# Tuning a minibinder against odorant-binding protein 49

The target is odorant-binding protein 49 from Bradysia, or possibly one domain of it, and the binder is a 64-residue miniprotein.

Target sequence: MKSICFLLSLLLINSPKLVIGDGDDDAASILKKCQIEVDAPDEEVKLIVDKKMPTSRIGFCLLTCLYEHAGIIEDGQFVVENLNKLIGGSDGGSVGGRMAKQFIKEVTKDCKDVRNDDKCYLSRDIVLCAAESISKHASLLKEL

Starting design: DEKLQILIAEKNIAEFQKMVLEAELADSGGKNAEEIKKEIKALEERIKELEEKIKKLREEIANQ

Predicted complex (target, then binder):
Amino acid sequence: MKSICFLLSLLLINSPKLVIGDGDDDAASILKKCQIEVDAPDEEVKLIVDKKMPTSRIGFCLLTCLYEHAGIIEDGQFVVENLNKLIGGSDGGSVGGRMAKQFIKEVTKDCKDVRNDDKCYLSRDIVLCAAESISKHASLLKEL
Amino acid sequence: DEKLQILIAEKNIAEFQKMVLEAELADSGGKNAEEIKKEIKALEERIKELEEKIKKLREEIANQ
């Protein structure tokens, strides 16, 4: 169950905890810090809490800030190597754990070259690429 | 056209979430099964809503 929540954090931050420094920061504290940093309205914060895509550039700035705290974005660059941090210590014996590892493997291959000079839209492009990768590899994921 | 890409991404994400929960339901041995089934049903309803929004937006684009 916890590993499934961490799996979804890349896509729209469905986990209350980020994996880096496990237990050091909670998702609510990080989200509030990011809201202040990017000056995001409460409406965009609510979309993230409700597991929905942002509707504006400011909302994607908020998502980029969250990815920076997770180590997914550093210095305006997608650090694809850090995607493994999202799954933590997944149990490779469970179907959910195997799906998590396969998801990260496929997204890494499909999305490693995602770039955008506007770091706020970088998070959008990462999520769009990851969502397409899921769809493209759905039958492989089901076999696990 | 960005709106359409975002809706399709939300649908793909919801379908993945459902797939993972279905695997958890199979693994649970009945533990938390009622809670997992409720989450699956909520995702099915969300996917249906997203499909309808996608269809409507495609029709709007085609009529321009």
């Amino acid at each position: 169950m916890k590993s499934i929540c961490f799996l979804l954090s890349l896509l729209l931050i469905n986990s209350p905890k980020l994996v880096i420094g496990d237990g050091d920061d909670d998702a609510a504290s990080i989200l509030k810090k990011c809201q202040i940093e990017v000056d995001a309205p409460d409406e965009e914060v609510k979309l993230i809490v409700d597991k929905k895509m942002p509707t504006s550039r400011i909302g994607f700035c908020l998502l980029t800030c969250l990815y920076e705290h997770a180590g997914i974005i550093e210095d305006g660059q997608f650090v694809v190597e850090n995607l493994n941090k999202l799954i933590g210590g997944s149990d490779g014996g469970s179907v959910g754990g195997r799906m998590a590892k396969q998801f990260i493997k496929e997204v890494t291959k499909d999305c490693k070259d995602v770039r955008n000079d506007d770091k706020c839209y970088l998070s959008r492009d990462i999520v769009l690429c990851a969502a397409e990768s899921i769809s493209k590899h759905a039958s492989l994921l089901k076999e696990l | 056209d960005e709106k359409l890409q975002i809706l399709i991404a939300e649908k793909n994400i919801a379908e993945f979430q459902k797939m993972v929960l279905e695997a958890e339901l199979a693994d649970s041995g009945g533990k938390n099964a009622e809670e997992i089934k409720k989450e699956i049903k909520a995702l099915e309803e969300r996917i249906k809503e997203l499909e309808e929004k996608i269809k409507k937006l495609r029709e709007e684009i085609a009529n321009q």

The starting design lays its first helix along a mostly helical, largely hydrophobic face of the target. The helix runs from the target's Arg124, past Met53 and Ala131, to Val95, while the second helix brings the binder's Arg46 near the target's Lys52.

Every structure here is a computer model, and each verdict on binding is a prediction drawn from it, not a measurement. Mutations are always in the binder, and each mutant is built from and compared with the current lead, at first the starting design.

Mutant 1. What happens when phenylalanine 16 goes to tyrosine and alanine 23 to tyrosine? Phe16 sits among the target's Leu8, Phe103, Ile134 and Leu141, and Ala23 touches its Val95 and Met99. Result: the pair is computed to be unfavorable. Tyr23 keeps its partners, but Tyr16 holds only Ile134, and the binder's Asp27 loses a hydrogen bond to the backbone of target Val95. A hydroxyl may suit this greasy pocket poorly, though the bulk added at 23 could also be responsible.

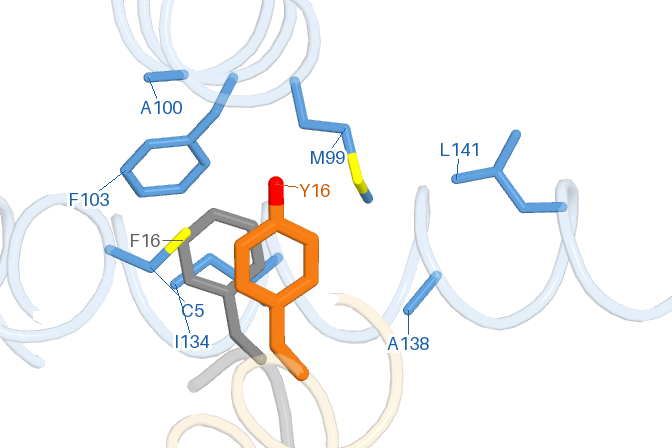
Phenylalanine 16 to tyrosine near target Phe103, Ile134 and Leu141, with the old side chain gray, the new one orange and the target's residues blue. Dashes in these pictures mark polar contacts in a single prediction; only those that persist from model to model count as bonds in the text.

Mutant 2. How about phenylalanine 16 to isoleucine, with arginine 46 to serine? Phe16 occupies the hydrophobic pocket, and Arg46 lies near the like charge of target Lys52. Result: these mutations are expected to reduce affinity. Ile16 still meets the target's Phe103 and Ile134 but not Leu8 or Leu141, and Ser46 has no lasting contact. The shorter reach at 16 plausibly outweighs any relief from charge repulsion.

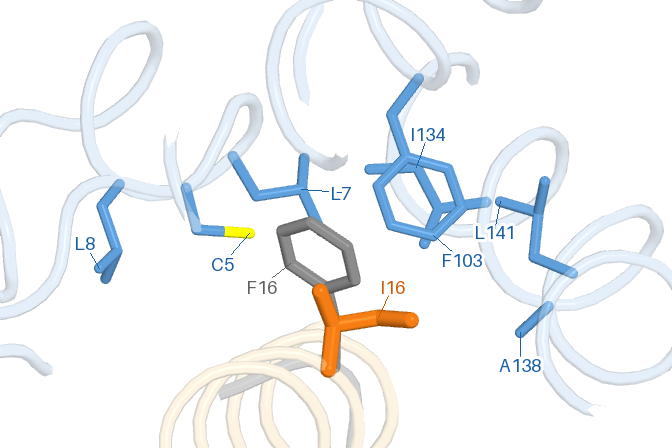
Phenylalanine 16 to isoleucine, with target Leu8, Phe103, Ile134 and Leu141.

Mutant 3. What does asparagine 12 to tyrosine do? Asn12 hydrogen-bonds to the backbone of target Ala131 and rests against Ala131 and Ser135. Result: predicted affinity is essentially unchanged, and the starting design remains the current lead. Tyr12 gives up the hydrogen bond but extends its packing to target Glu132, apparently an even trade.

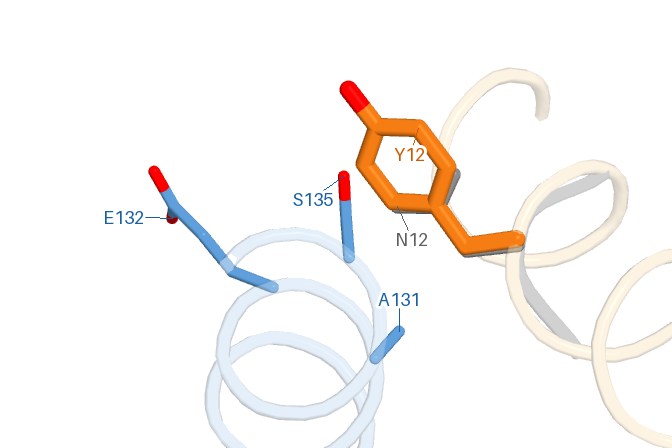
Asparagine 12 to tyrosine beside target Ala131, Glu132 and Ser135.

Mutant 4. What if phenylalanine 16 goes to leucine and asparagine 32 to arginine? Phe16 spans the pocket from target Leu8 to Leu141, while Asn32, in the binder's loop, has no regular partner. Result: the combination is computed to be unfavorable. Leu16, like isoleucine, keeps only the target's Phe103 and Ile134, and Arg32 brings a positive charge near its Lys2. Either could hurt, but tyrosine, isoleucine and leucine all engage less of the pocket than phenylalanine does.

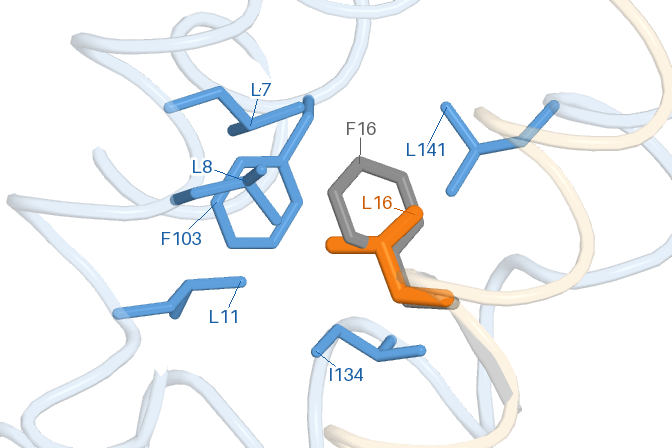
Phenylalanine 16 to leucine among target Leu8, Phe103, Ile134 and Leu141.

Mutant 5. How does the design respond to isoleucine 6 to threonine plus arginine 46 to lysine? Ile6 lies against the target's Met53 and Phe60, and Arg46 is near its Lys52. Result: a large reduction in affinity is expected. The model finds no reliable placement for the binder, so new contacts cannot be read. Lysine preserves the charge at 46, which makes the smaller, more polar threonine the likelier cause.

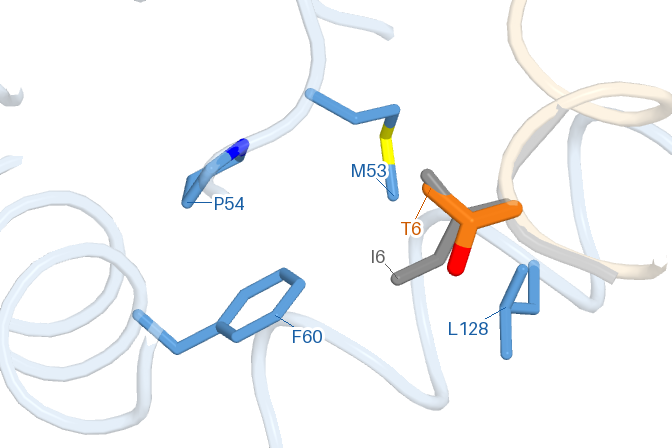
Isoleucine 6 to threonine, with target Met53, Pro54 and Phe60.

Mutant 6. What comes of isoleucine 13 to phenylalanine? Ile13 touches the target's Leu12 and Ala131. Result: this mutation is expected to enhance affinity, and the mutant becomes the current lead. Phe13 leaves Leu12 and spreads over the target's Val127, Ala130, Ala131 and Ile134. Small alanines on a helix leave room for a broad ring, which probably covers this nonpolar patch better. Elsewhere, the binder's Gln5 picks up target Leu128 and its Phe16 and Val20 reach Met99, although Asp27 loses its hydrogen bond.

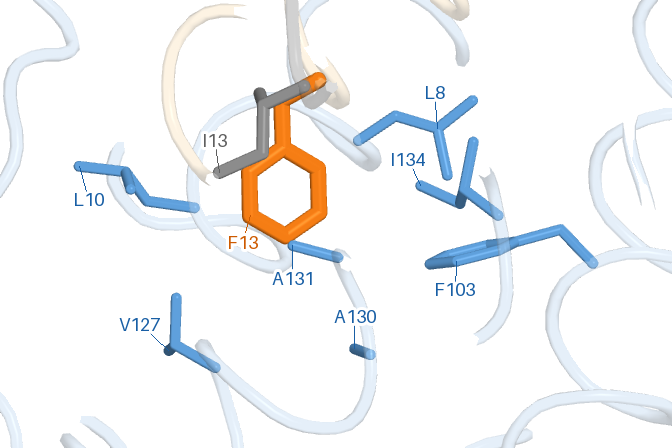
Isoleucine 13 to phenylalanine beside target Val127, Ala130, Ala131 and Ile134.

Mutant 7. What about glutamate 2 to methionine together with glutamine 5 to arginine? Glu2 packs against target Arg124 and forms a salt bridge with it, and Gln5 touches target Leu128. Result: the computed effect is about neutral, so neither mutation is kept. Met2 lies on Arg124 and Leu128, while Arg5 keeps Leu128 and pairs with target Glu132. The new packing and salt bridge may simply offset the bridge that is lost.

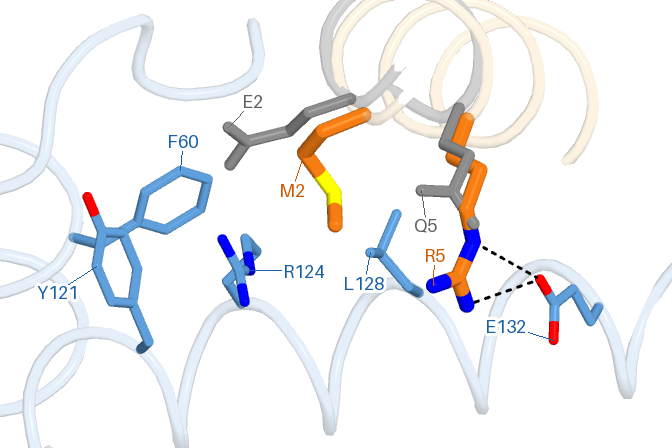
Glutamate 2 to methionine and glutamine 5 to arginine, near target Arg124, Leu128 and Glu132.

Mutant 8. What is the effect of valine 20 to alanine? Val20 rests against target Met99. Result: the mutation is computed to be unfavorable. Ala20 only grazes the methionine, and no other contact changes. Although alanine is a good helix former, this position seems to need valine's extra nonpolar bulk to reach the target.

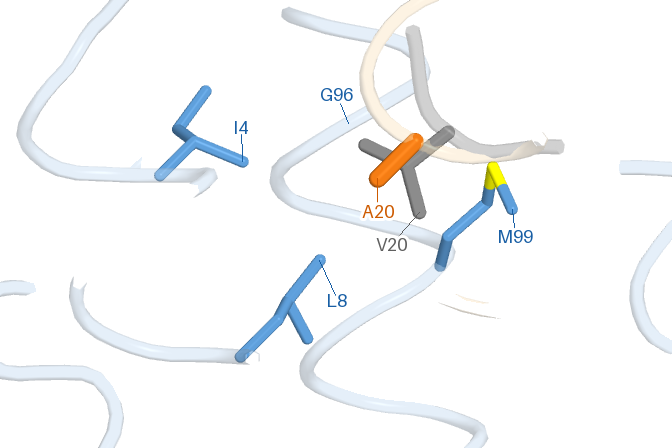
Valine 20 to alanine, with target Ile4, Leu8 and Met99.

Mutant 9. How does isoleucine 6 to aspartate fare? Ile6 sits on the hydrophobic side chains of target Met53 and Phe60. Result: this single mutation is computed to be strongly unfavorable. As with threonine, no dependable binding arrangement emerges. Both replacements are smaller and more polar than isoleucine, and burying a carboxylate is especially costly, so position 6 looks like a hydrophobic anchor.

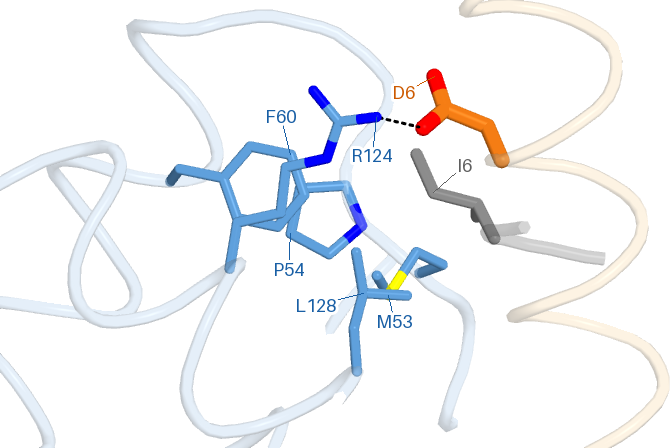
Isoleucine 6 to aspartate near target Met53, Pro54 and Phe60.

Mutant 10. What follows from glutamate 2 to glycine and phenylalanine 13 to isoleucine? Glu2 pairs with target Arg124, and Phe13 covers the target patch from Val127 to Ile134. Result: the pair is expected to reduce affinity sharply. Gly2 makes no lasting contact, Ile13 keeps only target Ala131, and the binder's Ile6 slips off target Phe60. Reversing the gain of mutant 6 probably explains part of this, and glycine may add to it by removing the salt bridge and loosening the helix.

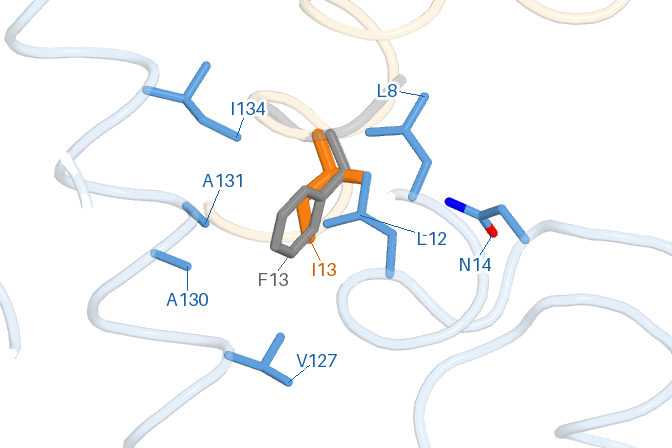
Phenylalanine 13 to isoleucine, with target Val127, Ala130, Ala131 and Ile134.

Mutant 11. What happens with alanine 9 to glycine? Ala9 lightly brushes the target's Leu128 and Ala131. Result: affinity is expected to fall. Gly9 retains only a faint touch on Ala131, and the binder's Gln5 loses Leu128. Glycine both removes a methyl group and makes a helix more flexible, and either might loosen this stretch of the interface.

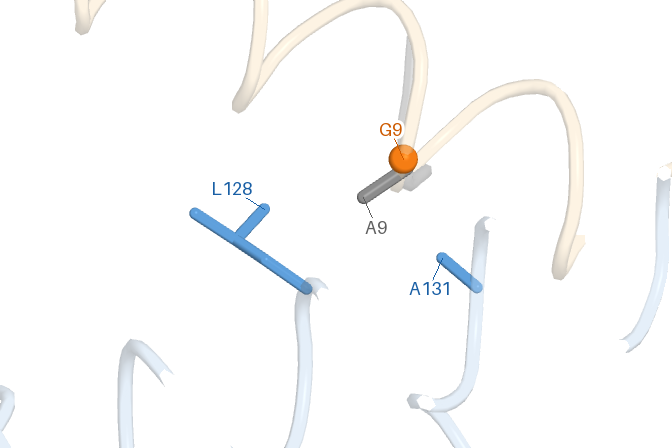
Alanine 9 to glycine opposite target Leu128 and Ala131.

Mutant 12. And glutamate 24 to asparagine, alongside glutamate 39 to isoleucine? Glu24 skims the target's Lys2, Ile4 and Gly96, and Glu39, on the second helix, has no regular target partner. Result: the computed effect is strongly unfavorable. Asn24 gains a hydrogen bond to the backbone of Gly96 and Ile39 stays clear of the target, but the binder shifts position. The contacts do not explain so large a loss, and neither mutation can be singled out.

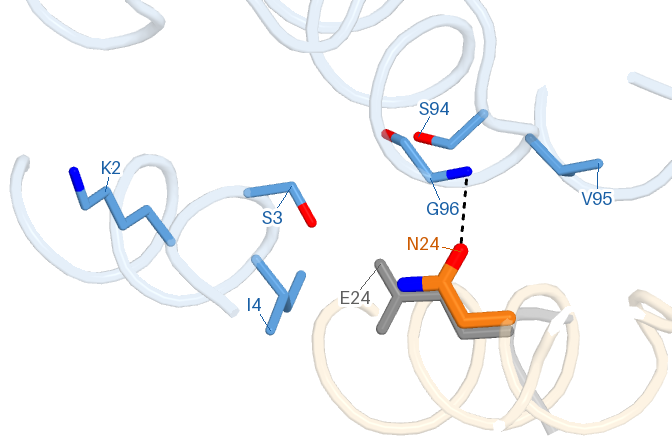
Glutamate 24 to asparagine near target Lys2, Ile4 and Gly96.

Mutant 13. What do glutamate 10 to aspartate and glutamine 17 to aspartate do together? Glu10 lies against target Met53 and hydrogen-bonds to its backbone, while Gln17 just brushes the target's Cys5 and Leu8. Result: the pair is computed to be favorable, and both mutations pass into the new current lead. Asp10 keeps the same interactions, and Asp17 grazes target Leu8 and Ser9. The binder's Ala9 now packs against Met53, and its Arg46 against target Lys52. Shorter side chains may let the binder settle closer to this loop, but the credit cannot be divided between them.

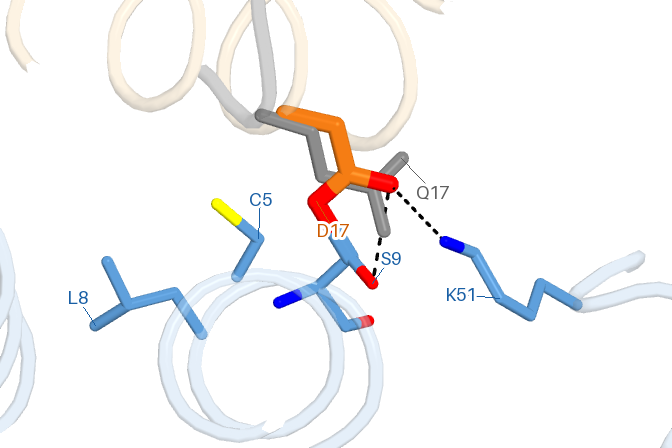
Glutamine 17 to aspartate, with target Cys5, Leu8, Ser9 and Lys51.

Mutant 14. What if glutamine 5 goes to arginine and aspartate 27 to glutamate? Gln5 rests on target Leu128, and Asp27 hardly reaches target Val95. Result: no clear change in affinity is expected, and the current lead stays. Arg5 keeps Leu128, and the longer Glu27 packs against Val95 and hydrogen-bonds to its backbone. That bond lies at the edge of the interface, where competition from water may limit its worth.

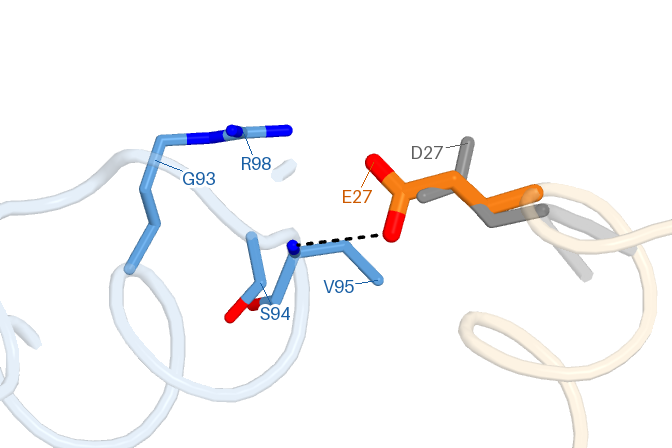
Aspartate 27 to glutamate beside target Ser94, Val95 and Arg98.

Mutant 15. How about asparagine 12 to arginine? Asn12 touches target Ala131 and hydrogen-bonds to its backbone. Result: the mutation is computed to be roughly neutral and is not carried forward. Arg12 lies along the target's Ala131 and Ser135 and forms a salt bridge with Glu132, while the binder's Phe13 gains target Phe6 and Met53. As with tyrosine, the new contacts seem only to make up for the lost hydrogen bond.

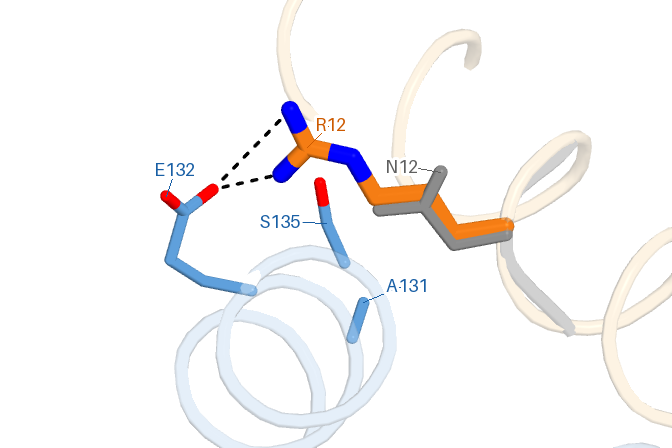
Asparagine 12 to arginine next to target Ala131, Glu132 and Ser135.

Mutant 16. What does aspartate 17 to glutamate change? Asp17 makes only glancing contact with the target's Leu8 and Ser9. Result: expected affinity stays about level, so aspartate remains. Glu17 reaches target Lys51 and forms a salt bridge. Exposed ion pairs often yield little once the cost of shedding water and ordering long side chains is paid, which may be the case here.

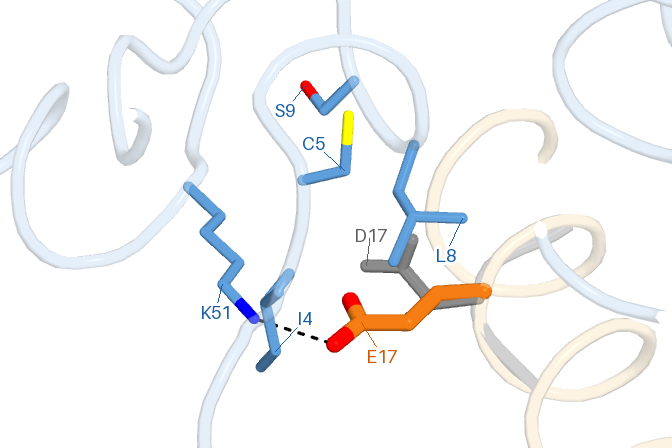
Aspartate 17 to glutamate, with target Leu8, Ser9 and Lys51.

Mutant 17. What is the effect of glutamine 5 to methionine? Gln5 leans on target Leu128. Result: the computed difference is negligible, and the current lead is retained. Met5 touches the same leucine and adds no partner. Glutamine, arginine and methionine all have flexible carbon chains, which may be all this contact needs.

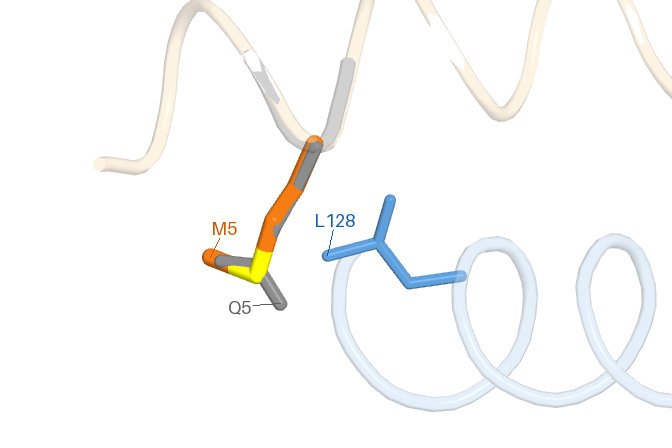
Glutamine 5 to methionine beside target Leu128.

Mutant 18. What comes of phenylalanine 13 to isoleucine with alanine 23 to proline? Phe13 lies on the target's Val127, Ala131 and Ile134, and Ala23 on its Val95. Result: these mutations are expected to reduce affinity. Ile13 again holds only Ala131, Pro23 keeps Val95, and the binder's Glu2 no longer packs against target Arg124. Losing the ring is a likely cause, given mutant 6, though proline may also strain the helix.

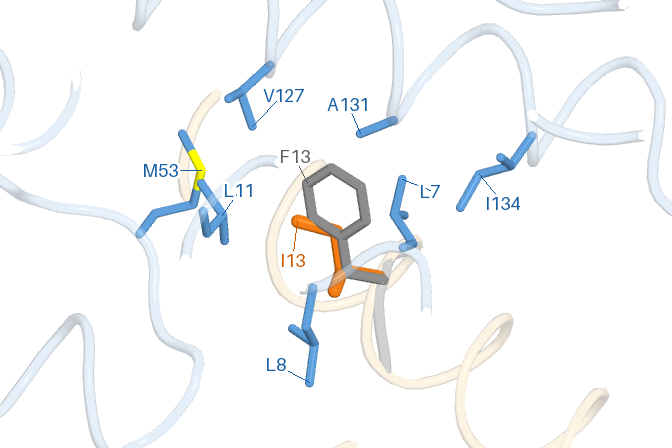
Phenylalanine 13 to isoleucine near target Val127, Ala131 and Ile134.

The best design overall is mutant 13, which carries glutamate 10 to aspartate, isoleucine 13 to phenylalanine and glutamine 17 to aspartate. It is predicted to bind far better than the starting design, and its interface is modeled with confidence.

Final design: DEKLQILIADKNFAEFDKMVLEAELADSGGKNAEEIKKEIKALEERIKELEEKIKKLREEIANQ

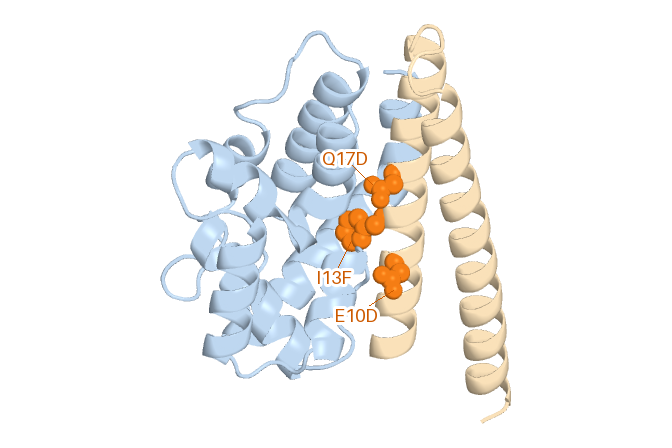
The whole final complex, with the target pale blue, the binder pale orange and the side chains that differ from the start as orange spheres.

For this target, the predictions favor a helix with a continuous hydrophobic stripe. On the binder, that means isoleucine at 6 against target Met53 and Phe60, and phenylalanine at 13 over target Val127, Ala131 and Ile134. It also means phenylalanine at 16, in the target pocket of Leu8, Phe103, Ile134 and Leu141, and valine at 20 against its Leu8 and Met99. Alanine is preferred to glycine at 9.

Around that stripe, the predictions favor aspartates at binder positions 10 and 17 as a pair, with Asp10 bonding to the backbone of target Met53, though glutamate serves about as well at 17. Positions 5 and 12 tolerate varied side chains, and extra salt bridges or hydrogen bonds at the rim bring no clear computed gain.

The main things to avoid are a small polar or charged residue at 6 and trimmed side chains at 9, 13 or 20. Replacing Phe16, placing glycine at 2 or proline at 23, and combining Asn24 with Ile39 also look risky, although those mutations were modeled only in pairs.